# Reading a Binding Site: A Strand Edge, Two Charges and a Small Loop

How do you hold on to a protein surface that offers a bit of everything? The site here has strands whose backbone can pair with a partner, oily side chains beside them, one positive and one negative charge, and a loop of small residues. Oily groups want to be covered, charges want a partner or water, and backbone polar groups want hydrogen bonds. A binder must answer all three demands at once.

The target is an ATPase from Galactobacter valiniphilus, possibly one domain of it. The binder is a minibinder of 80 residues. Both the complexes and the verdicts on binding are computed from models; nothing here is measured.

Target sequence: MVHRVIVSVPPEAADRVLTARIGEWWPLEGHGVFGVGASVGFRAGAIVETSPSGEESVWGTVMDHVPGRWLEATWHPGGAPAGATRLSVRLASVPVATADGMVEGTEVRLEHSGWERRDDAPEARADYERGWPGVLERFALFAARSA

Starting binder sequence: QEELAAIELNGRLVEVEVSPDGAPGAALRMDVDVSDVRSPEDRRFIRKALRDFARYLDADAVSEPEDDDERITIQIRRRR

Predicted starting complex, target first:
Amino acid sequence: MVHRVIVSVPPEAADRVLTARIGEWWPLEGHGVFGVGASVGFRAGAIVETSPSGEESVWGTVMDHVPGRWLEATWHPGGAPAGATRLSVRLASVPVATADGMVEGTEVRLEHSGWERRDDAPEARADYERGWPGVLERFALFAARSA
Amino acid sequence: QEELAAIELNGRLVEVEVSPDGAPGAALRMDVDVSDVRSPEDRRFIRKALRDFARYLDADAVSEPEDDDERITIQIRRRR
């Protein structure tokens, strides 16, 4: 599946929001393993959610990252690596017209693939089709306020 | 799907649909869905933003059809 959002900051800034600052915007209450009170971040080549008591859940492992250009990672929140799907994120510069003139924004394209590896693929895929738009909207709103 | 663009309106982004006309030369049509944009001031801003895109692309405006309830449009031609 493919989802897309545009943000009003340049690609390297969008990448930092997406990765280094993921814990500031990711909606853990509805989209986390531990949920409310936890934190999430990129650490040692992985995306890790940490509970308030210090328990860790690895959401995925970074396979490749070129800041401002692309990020590829395995994706298995709440599951084992053996059943992981794949996220492929591409960033590209786009023009944005604002009240103060033209600025550089970023198109962020998220491809979520590798569903054949999951036993529950139809249900999980349907859940993510419904879930990704809201997550990406949170990302875009945060990027606009915090760049 | 050749070019992507957006307009920042009231703290959010509104997408600009960019489509080639298929006409000779580099003619482009830029459209914004304004079905949910009710404010006359916001609609005027969108029209201004489309003109700003034409200048950004070093393009001549060919036609600016009258706005309707659903769309604001500019047709442009790049120089060369």
């Amino acid at each position: 599946m493919v989802h897309r959002v545009i943000v009003s900051v340049p690609p390297e800034a969008a990448d930092r929001v997406l990765t280094a600052r993921i814990g500031e915007w990711w909606p853990l209450e509805g989209h986390g393993v531990f949920g409310v009170g936890a934190s999430v971040g990129f650490r040692a080549g992985a995306i890790v959610e940490t509970s308030p008591s210090g328990e860790e859940s690895v959401w995925g492992t970074v396979m490749d990252h070129v800041p401002g250009r692309w990020l590829e990672a395995t994706w298995h929140p709440g599951g084992a690596p053996a059943g992981a799907t794949r996220l492929s994120v591409r960033l590209a510069s786009v023009p944005v017209a604002t009240a103060d003139g033209m600025v550089e924004g970023t198109e962020v394209r998220l491809e979520h693939s590798g569903w054949e590896r999951r036993d529950d693929a139809p249900e999980a895929r349907a859940d993510y089709e419904r879930g990704w738009p809201g997550v990406l909207e949170r990302f875009a709103l945060f990027a606009a306020r915090s760049a | 799907q050749e070019e992507l663009a957006a307009i920042e309106l009231n703290g959010r982004l509104v997408e600009v649909e960019v489509s080639p006309d298929g006409a000779p030369g580099a003619a482009l049509r830029m459209d914004v869905d304004v079905s949910d944009v009710r404010s006359p001031e916001d609609r005027r801003f969108i029209r201004k933003a489309l003109r700003d895109f034409a200048r950004y692309l070093d393009a001549d405006a060919v036609s600016e059809p009258e706005d309707d309830d659903e769309r604001i449009t500019i047709q442009i031609r790049r120089r060369r």

On the target, the strands supply R4, I6, V7, V94, P95, V96, A97, M102 and E107, and the loops supply S8, T98, A99 and G101. The binder meets them with its first two strands and its first helix. Its L4, A6 and E8 lie on strand 1, L13 and E15 on strand 2, and F45, F53 and Y56 on the helix. Each mutant below is compared with the parent, meaning the best design so far.

## 1. A long charge at position 6

What follows from the substitution A6->K? In the parent, the binder's A6 sits on strand 1, its small side chain against the target's I6 and V96, while its backbone hydrogen-bonds with P95 and A97.

Prediction: a large loss, so the parent stays. The model settles on no trustworthy placement for this mutant, and K6 has no contacts worth reading. Probably a long, positively charged chain is hard to fit where a methyl group met oily side chains.

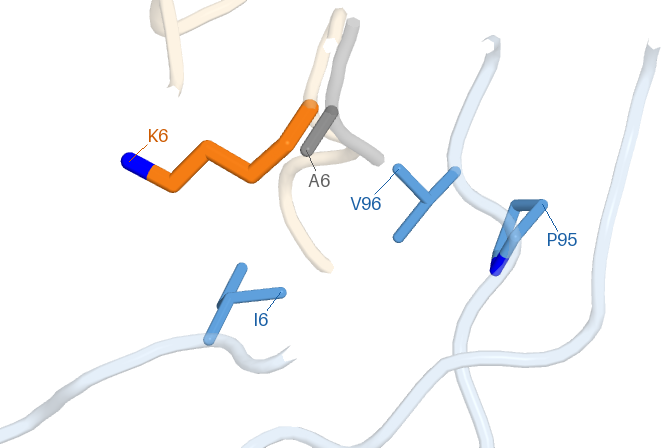
Close-up of A6->K, with the old side chain in gray, the new one in orange and the target's I6, P95 and V96 in blue. Only one of the repeated predictions is pictured each time, with dashes for its possible hydrogen bonds; the description keeps to bonds found in a majority of the models.

## 2. The turn between the strands

Does a residue matter if it touches nothing? The binder's G11 lies in the loop joining strands 1 and 2, with no lasting contact to the target. The substitution is G11->D.

Prediction: the mutant scores far below the parent, which is kept. Again no reliable docked arrangement emerges. The contacts cannot explain this; one possible reason is that glycine, having no side chain, allows turns that aspartate finds difficult.

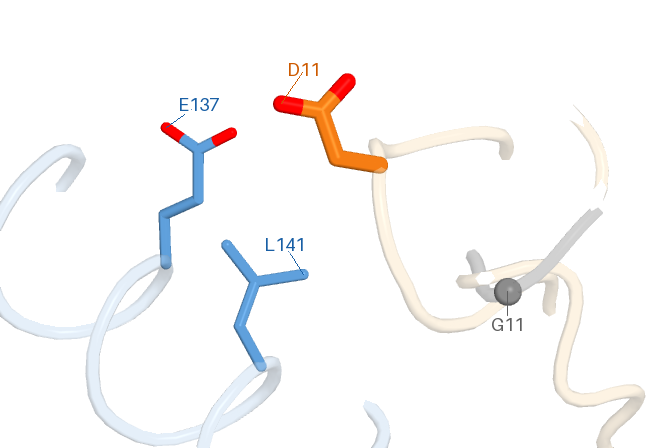
Close-up of G11->D, with the mutant laid onto the earlier design's pose and the target's E137 and L141 drawn.

## 3. A charge in place of an aromatic ring

Can the helix give up its large ring? The binder's F53 covers the target's P95, V96, A97 and M102. The substitution F53->D puts a short, negative side chain there.

Prediction: no real change, and the parent carries on. D53 itself keeps no steady hold on the target. Elsewhere, the binder's E2 now meets P95, and its L4 reaches V96 and A97. In exchange, L4 leaves E107, A6 loses its backbone hydrogen bond with P95, and Y56 leaves P95. The contacts gained may offset those lost.

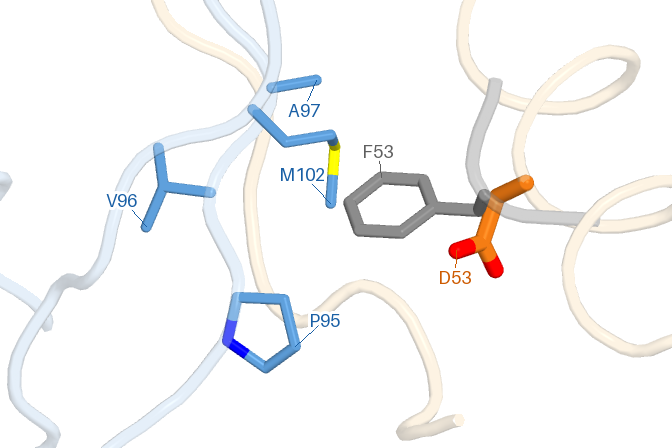
Close-up of F53->D, with the target's P95, V96, A97 and M102 drawn.

## 4. The same ring with a hydroxyl

What if the ring stays but gains a polar tip? F53 again starts against the target's P95, V96, A97 and M102, and the substitution is F53->Y.

Prediction: level with the parent, which remains in place. The side chain of Y53 hydrogen-bonds to the backbone of P95 and still lies against P95, A97 and M102. The binder's E8 gains a hydrogen bond to S8, while L13 picks up V96 but lets go of V7 and S8. The new polar contacts may be balanced by lost oily ones.

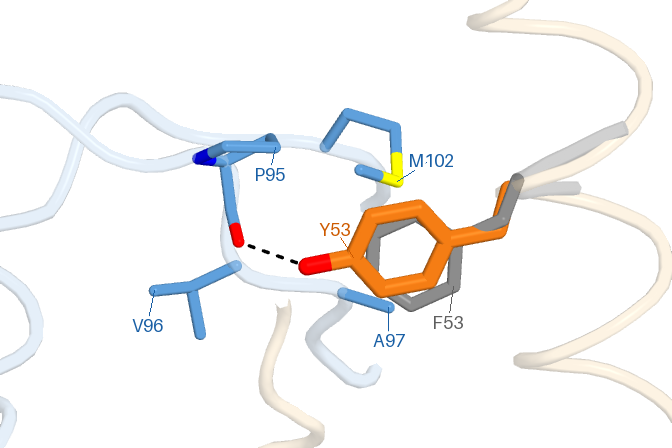
Close-up of F53->Y, with the target's P95, V96, A97 and M102 drawn.

## 5. An aromatic ring at position 8

Now move to the end of strand 1 that faces the small-residue loop. The binder's E8 pairs its backbone with the target's A97 and rests its side chain on T98. What does E8->Y do?

Prediction: the calculation neither favors nor disfavors it, and the parent is unchanged. Y8 keeps both contacts and also reaches the target's A144. The larger ring finds more surface, yet the contacts do not show why this brings no advantage.

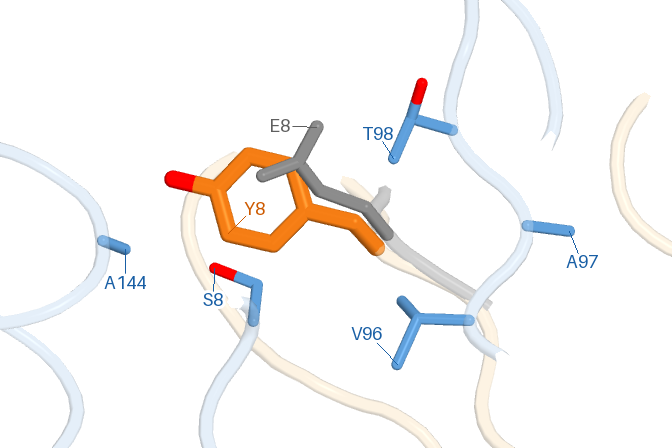
Close-up of E8->Y, with the target's S8, V96, A97, T98 and A144 drawn.

## 6. A short polar group at position 8

Suppose the same position gets something smaller and uncharged. E8 still starts with its backbone bonded to A97 and its side chain on T98, and the substitution is E8->T.

Prediction: this is strongly disfavored, and E8 stays in the parent. No dependable pose is found, so T8 offers no contacts to interpret. Threonine is shorter than either glutamate or tyrosine, and lost reach is a possible reason, though the model cannot confirm it.

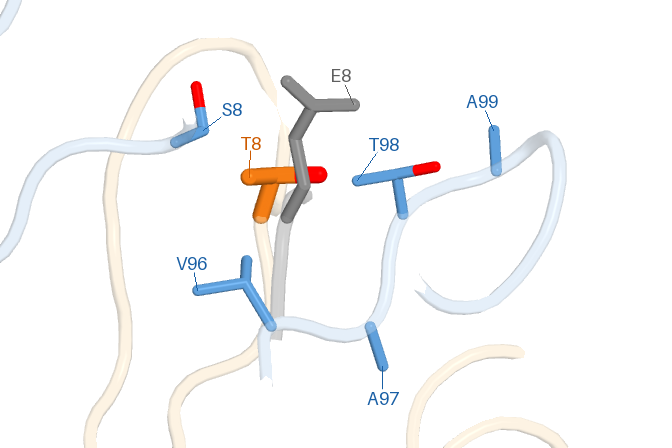
Close-up of E8->T, with the target's S8, V96, A97, T98 and A99 drawn.

## 7. Trimming a strand neighbor

How much does one methylene group count? The binder's I7, on strand 1, only grazes the target's V96 and A97. The substitution I7->V shortens it slightly.

Prediction: about equal to the parent, which is retained. V7 of the binder still brushes A97 but no longer V96. A small trim to an oily side chain with so little contact would be expected to matter little.

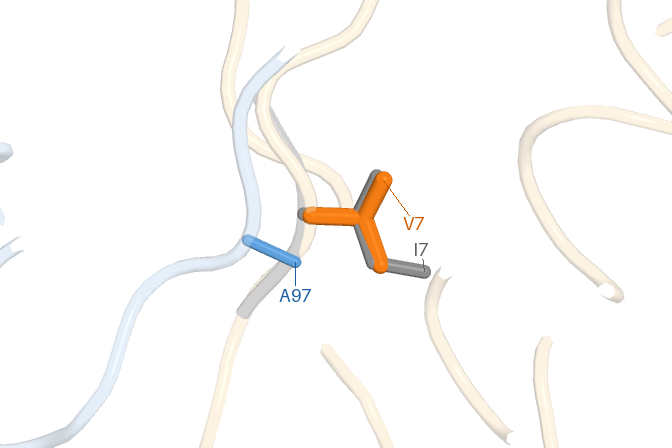
Close-up of I7->V, with the target's A97 drawn.

## 8. A branched polar group at position 6

Back to the binder's A6, with its side chain on the target's I6 and V96 and its backbone bonded to P95 and A97. Would a modest increase in size and polarity be accepted, as in A6->T?

Prediction: a loss, plain rather than large, so alanine is kept. T6 still touches I6 and V96, but only the backbone hydrogen bond with A97 remains. Nearby, the binder's L13 loses S8 and E15 loses I6. The extra bulk probably pushes the strands slightly out of register with the target.

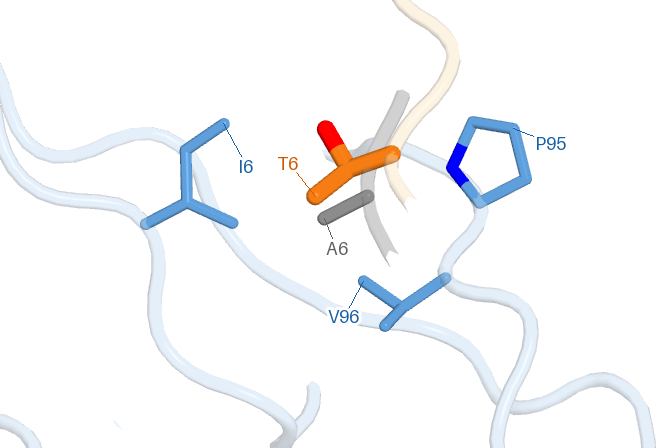
Close-up of A6->T, with the target's I6, P95 and V96 drawn.

## 9. Three substitutions at once

What can a triple mutant teach? This one combines A6->S, E15->T and F45->I. In the parent, A6 makes the contacts just described, E15 forms a salt bridge with the target's R4 and lies on I6, and F45 covers T98 and A99.

Prediction: the trio is expected to hurt badly, and none of it is carried forward. No convincing pose appears, so all three new side chains lack readable contacts. Losing the negative partner of R4 may contribute, but the blame cannot be divided among the three.

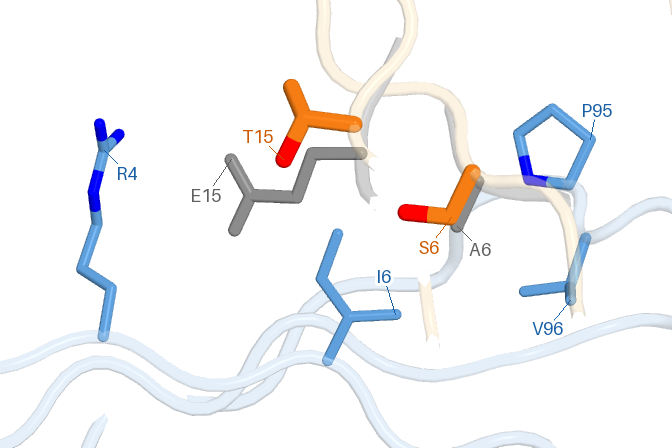
Close-up of A6->S and E15->T, with the target's R4, I6, P95 and V96 drawn.

## 10. An oily chain at position 8

Position 8 has now seen a ring and a short polar group. What about a medium-sized, purely oily side chain? The substitution is E8->L, replacing a glutamate that rests on T98 while its backbone bonds with A97.

Prediction: a gain, and L8 joins the parent. The listed contacts are the same as before: backbone to A97, side chain to T98. What changes is their character. A likely reason is that leucine can be buried without the cost of stripping water from a charge, while having more reach than threonine.

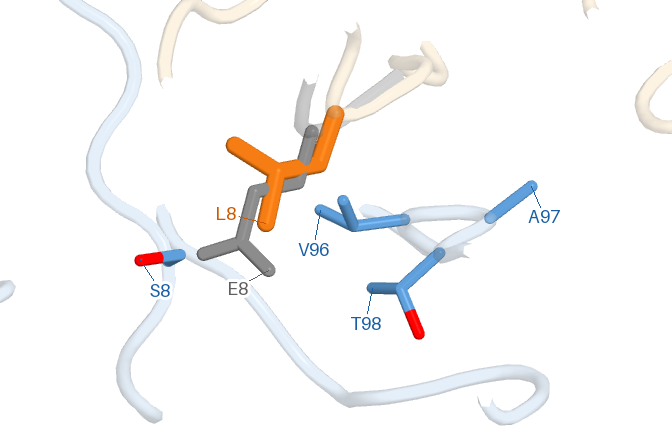
Close-up of E8->L, with the target's S8, V96, A97 and T98 drawn.

## 11. A charge beside the proline

The binder's A5, on strand 1, lies against the target's P95. What does A5->E, a longer and negative side chain, do there?

Prediction: the mutant falls far below the parent, and A5 is kept. The binder docks in a different pose, and E5 holds no steady contact with the target. A charged chain is probably a poor match for the proline that alanine covered.

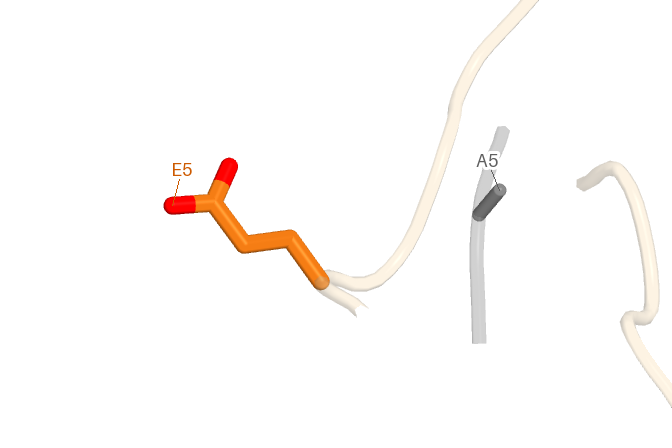
Close-up of A5->E, with the old binder laid onto the new pose and no target residue close enough to be drawn.

## 12. A flexible chain on strand 2

Leucine and methionine are both oily, but methionine is longer and unbranched. Does the difference count? In the current parent, the binder's L13 sits on the target's I6 and V7, and the substitution is L13->M.

Prediction: the calculation favors it, and M13 is carried forward beside L8. M13 touches I6, V7, S8 and V96, although the binder's L4 gives up R4. The longer, more flexible chain probably covers more of the oily surface.

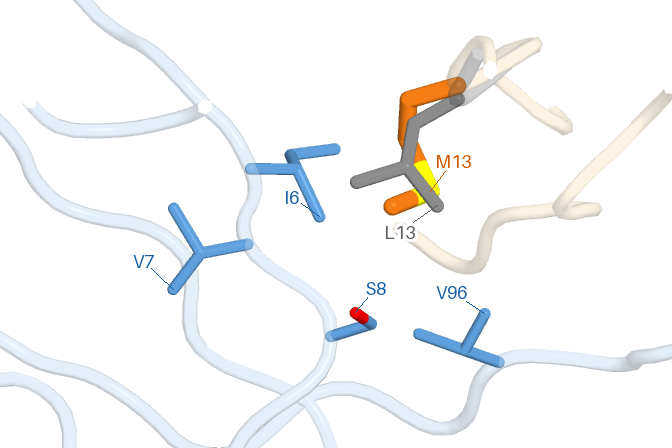
Close-up of L13->M, with the target's I6, V7, S8 and V96 drawn.

## 13. A shorter oily chain at position 4

Near the start of strand 1, the binder's L4 rests on the target's I6 and E107. Is its full length needed? The substitution L4->V tests this.

Prediction: no meaningful difference, so L4 remains. V4 touches V94 and E107 instead. The binder's D52 gains M102, while A5 loses P95. Both side chains are oily, which may be why the exchange comes out even.

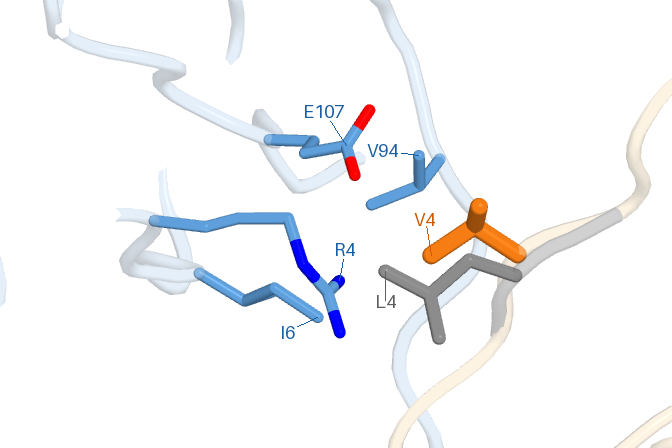
Close-up of L4->V, with the target's R4, I6, V94 and E107 drawn.

## 14. Reversing a charge, with company

Can a salt bridge change partners? This mutant combines E15->R, D52->S and F53->M. Beforehand, E15 pairs with the target's R4 and lies on I6, D52 merely skims M102, and F53 covers P95, V96, A97 and M102.

Prediction: the three together score neither above nor below the parent, which stays. R15 keeps I6 and forms a salt bridge with E107, S52 still skims M102, and M53 keeps only M102. The binder's F45 loses T98. The new charge pairing may offset other losses, but the effects cannot be separated.

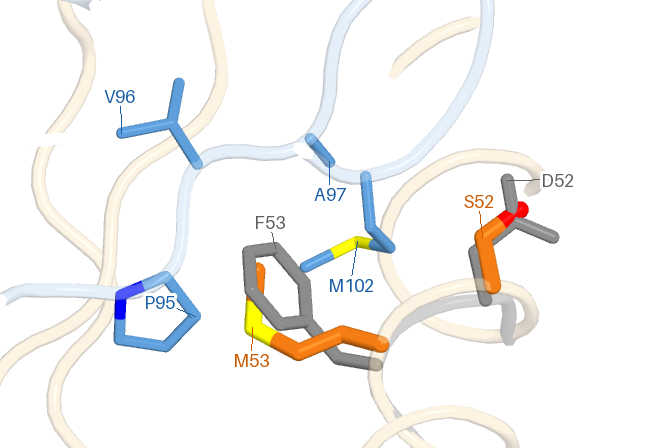
Close-up of F53->M and D52->S, with the target's P95, V96, A97 and M102 drawn.

## 15. A large ring on the helix

The binder's A49 lies on the helix and has only a fleeting touch with the target's A97. Is there room for A49->F?

Prediction: a loss, though not a drastic one, and A49 stays. F49 covers A97, T98 and A99, yet the binder's F45 loses both T98 and A99. The new ring seems to take over its neighbor's surface rather than add to it, probably because two large rings compete for one small patch.

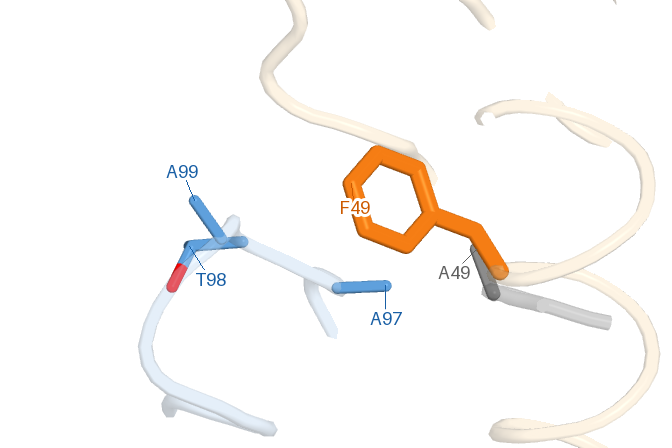
Close-up of A49->F, with the target's A97, T98 and A99 drawn.

## 16. A loop residue far from the site

Here the binder's D68, in a loop, has no lasting contact with the target. What does the uncharged D68->T bring?

Prediction: essentially a tie, and the parent is unchanged. T68 touches nothing on the target either. The binder's A5 loses its contact with P95, a shift that the contacts at position 68 do not explain.

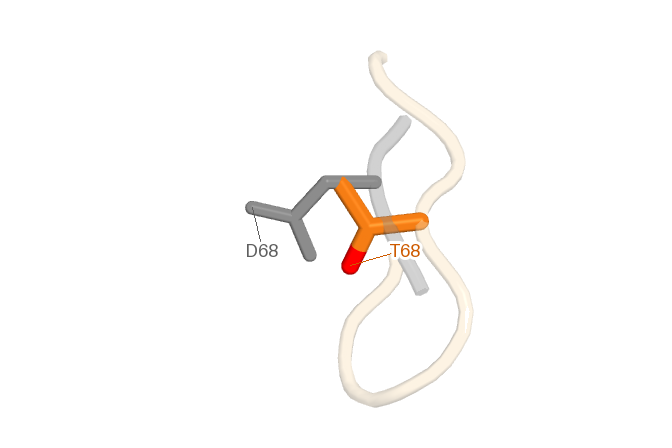
Close-up of D68->T, with no target residue close enough to be drawn.

## 17. Remodeling the helix face

What if several helix positions change together? The mutant carries A49->M, D52->M and F53->I. Before, A49 and D52 make only passing contact with A97 and M102 respectively, while F53 covers P95, V96, A97 and M102.

Prediction: the set is expected to help, and all three substitutions enter the parent. M49 lies on A97 and T98, M52 reaches A97, G101 and M102, and I53 keeps A97 and M102. The binder's F45 loses T98. Two flexible oily chains and a smaller neighbor probably share the surface well, but no single substitution can claim the gain.

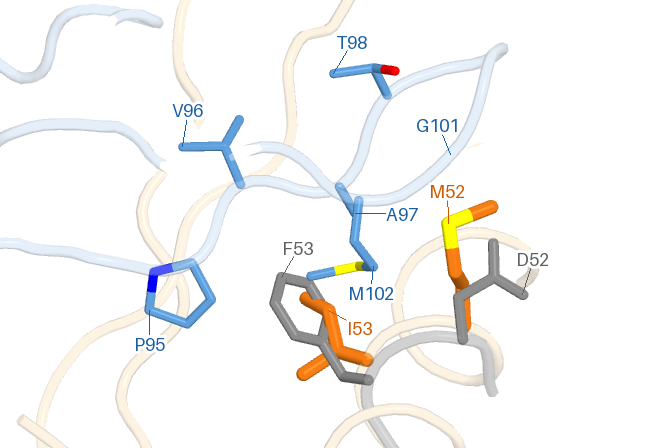
Close-up of F53->I and D52->M, with the target's P95, V96, A97, T98, G101 and M102 drawn.

## 18. Proline in an outlying strand

Proline cannot donate a backbone hydrogen bond, so it can be awkward in a strand. The binder's A61, on strand 4, does not touch the target. What does A61->P do?

Prediction: no appreciable change, and A61 is kept. P61 makes no lasting contact either. With the interface out of reach, a neutral result is plausible.

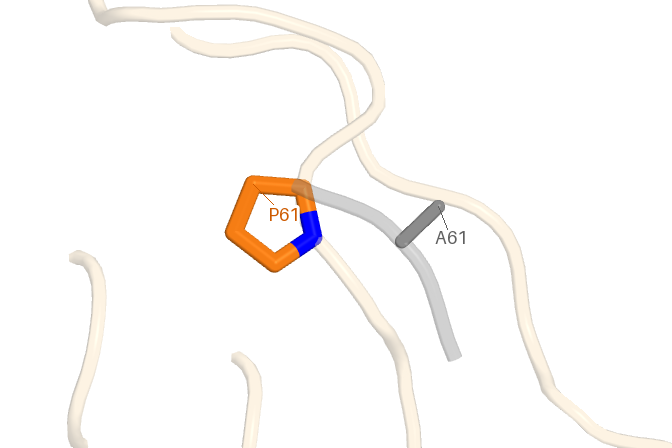
Close-up of A61->P, with no target residue close enough to be drawn.

## 19. A new charge in strand 3

The binder's A27, on strand 3, is also clear of the target. Does adding a negative charge there, with A27->D, matter?

Prediction: the mutant is on a par with the parent, which is not altered. D27 remains free of target contact, so the charge probably has little direct influence on the site.

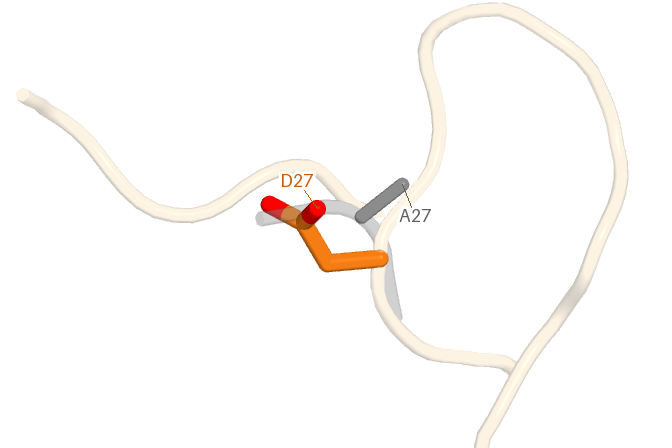
Close-up of A27->D, with no target residue close enough to be drawn.

## The best design, and what this target wants

The overall best is the parent left by the helix triple. It carries E8->L, L13->M, A49->M, D52->M and F53->I, with a large predicted gain over the start.

Final binder sequence: QEELAAILLNGRMVEVEVSPDGAPGAALRMDVDVSDVRSPEDRRFIRKMLRMIARYLDADAVSEPEDDDERITIQIRRRR

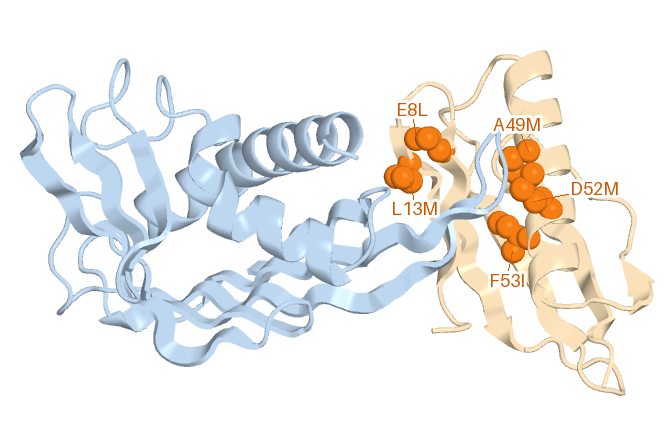
The whole final complex, with the target in pale blue, the binder in pale orange and the side chains that differ from the start as orange spheres.

The predictions favor a first strand that stays slim where it pairs with the target. At position 6, keep alanine: lysine and threonine each lose alone, and serine appears only in a failed triple. Alanine is also preferred at position 5, beside the target's P95, where glutamate is strongly disfavored. At position 4, leucine and valine are equally acceptable.

Position 8 wants an oily side chain with some reach. Leucine is predicted to beat glutamate, tyrosine only matches it, and threonine is the one to avoid. On strand 2, methionine at position 13 is favored over leucine, spreading across the target's I6, V7, S8 and V96.

For charge, E15 opposite the target's R4 is a sensible choice to keep. Arginine there can pair with E107 instead, but it was tried only in a triple that came out level, and threonine only in one that failed.

On the helix, methionine at 49 and 52 with isoleucine at 53 is favored as a set. Phenylalanine at 49 is disfavored when tried alone, in the earlier parent with F53. Position 53 is tolerant by itself, since aspartate and tyrosine both leave the prediction level. F45 and Y56 touch A99, and P95 with M102, in the final model; F45 was changed only within a failed triple and Y56 never, so their importance remains open.

Finally, absence of contact is not permission to change a residue. Positions 27, 61 and 68 accept the substitutions tried, but aspartate in place of G11 is predicted to be very costly. Protect that turn, keep the pairing strand small, and cover the oily surface with flexible side chains that do not crowd one another.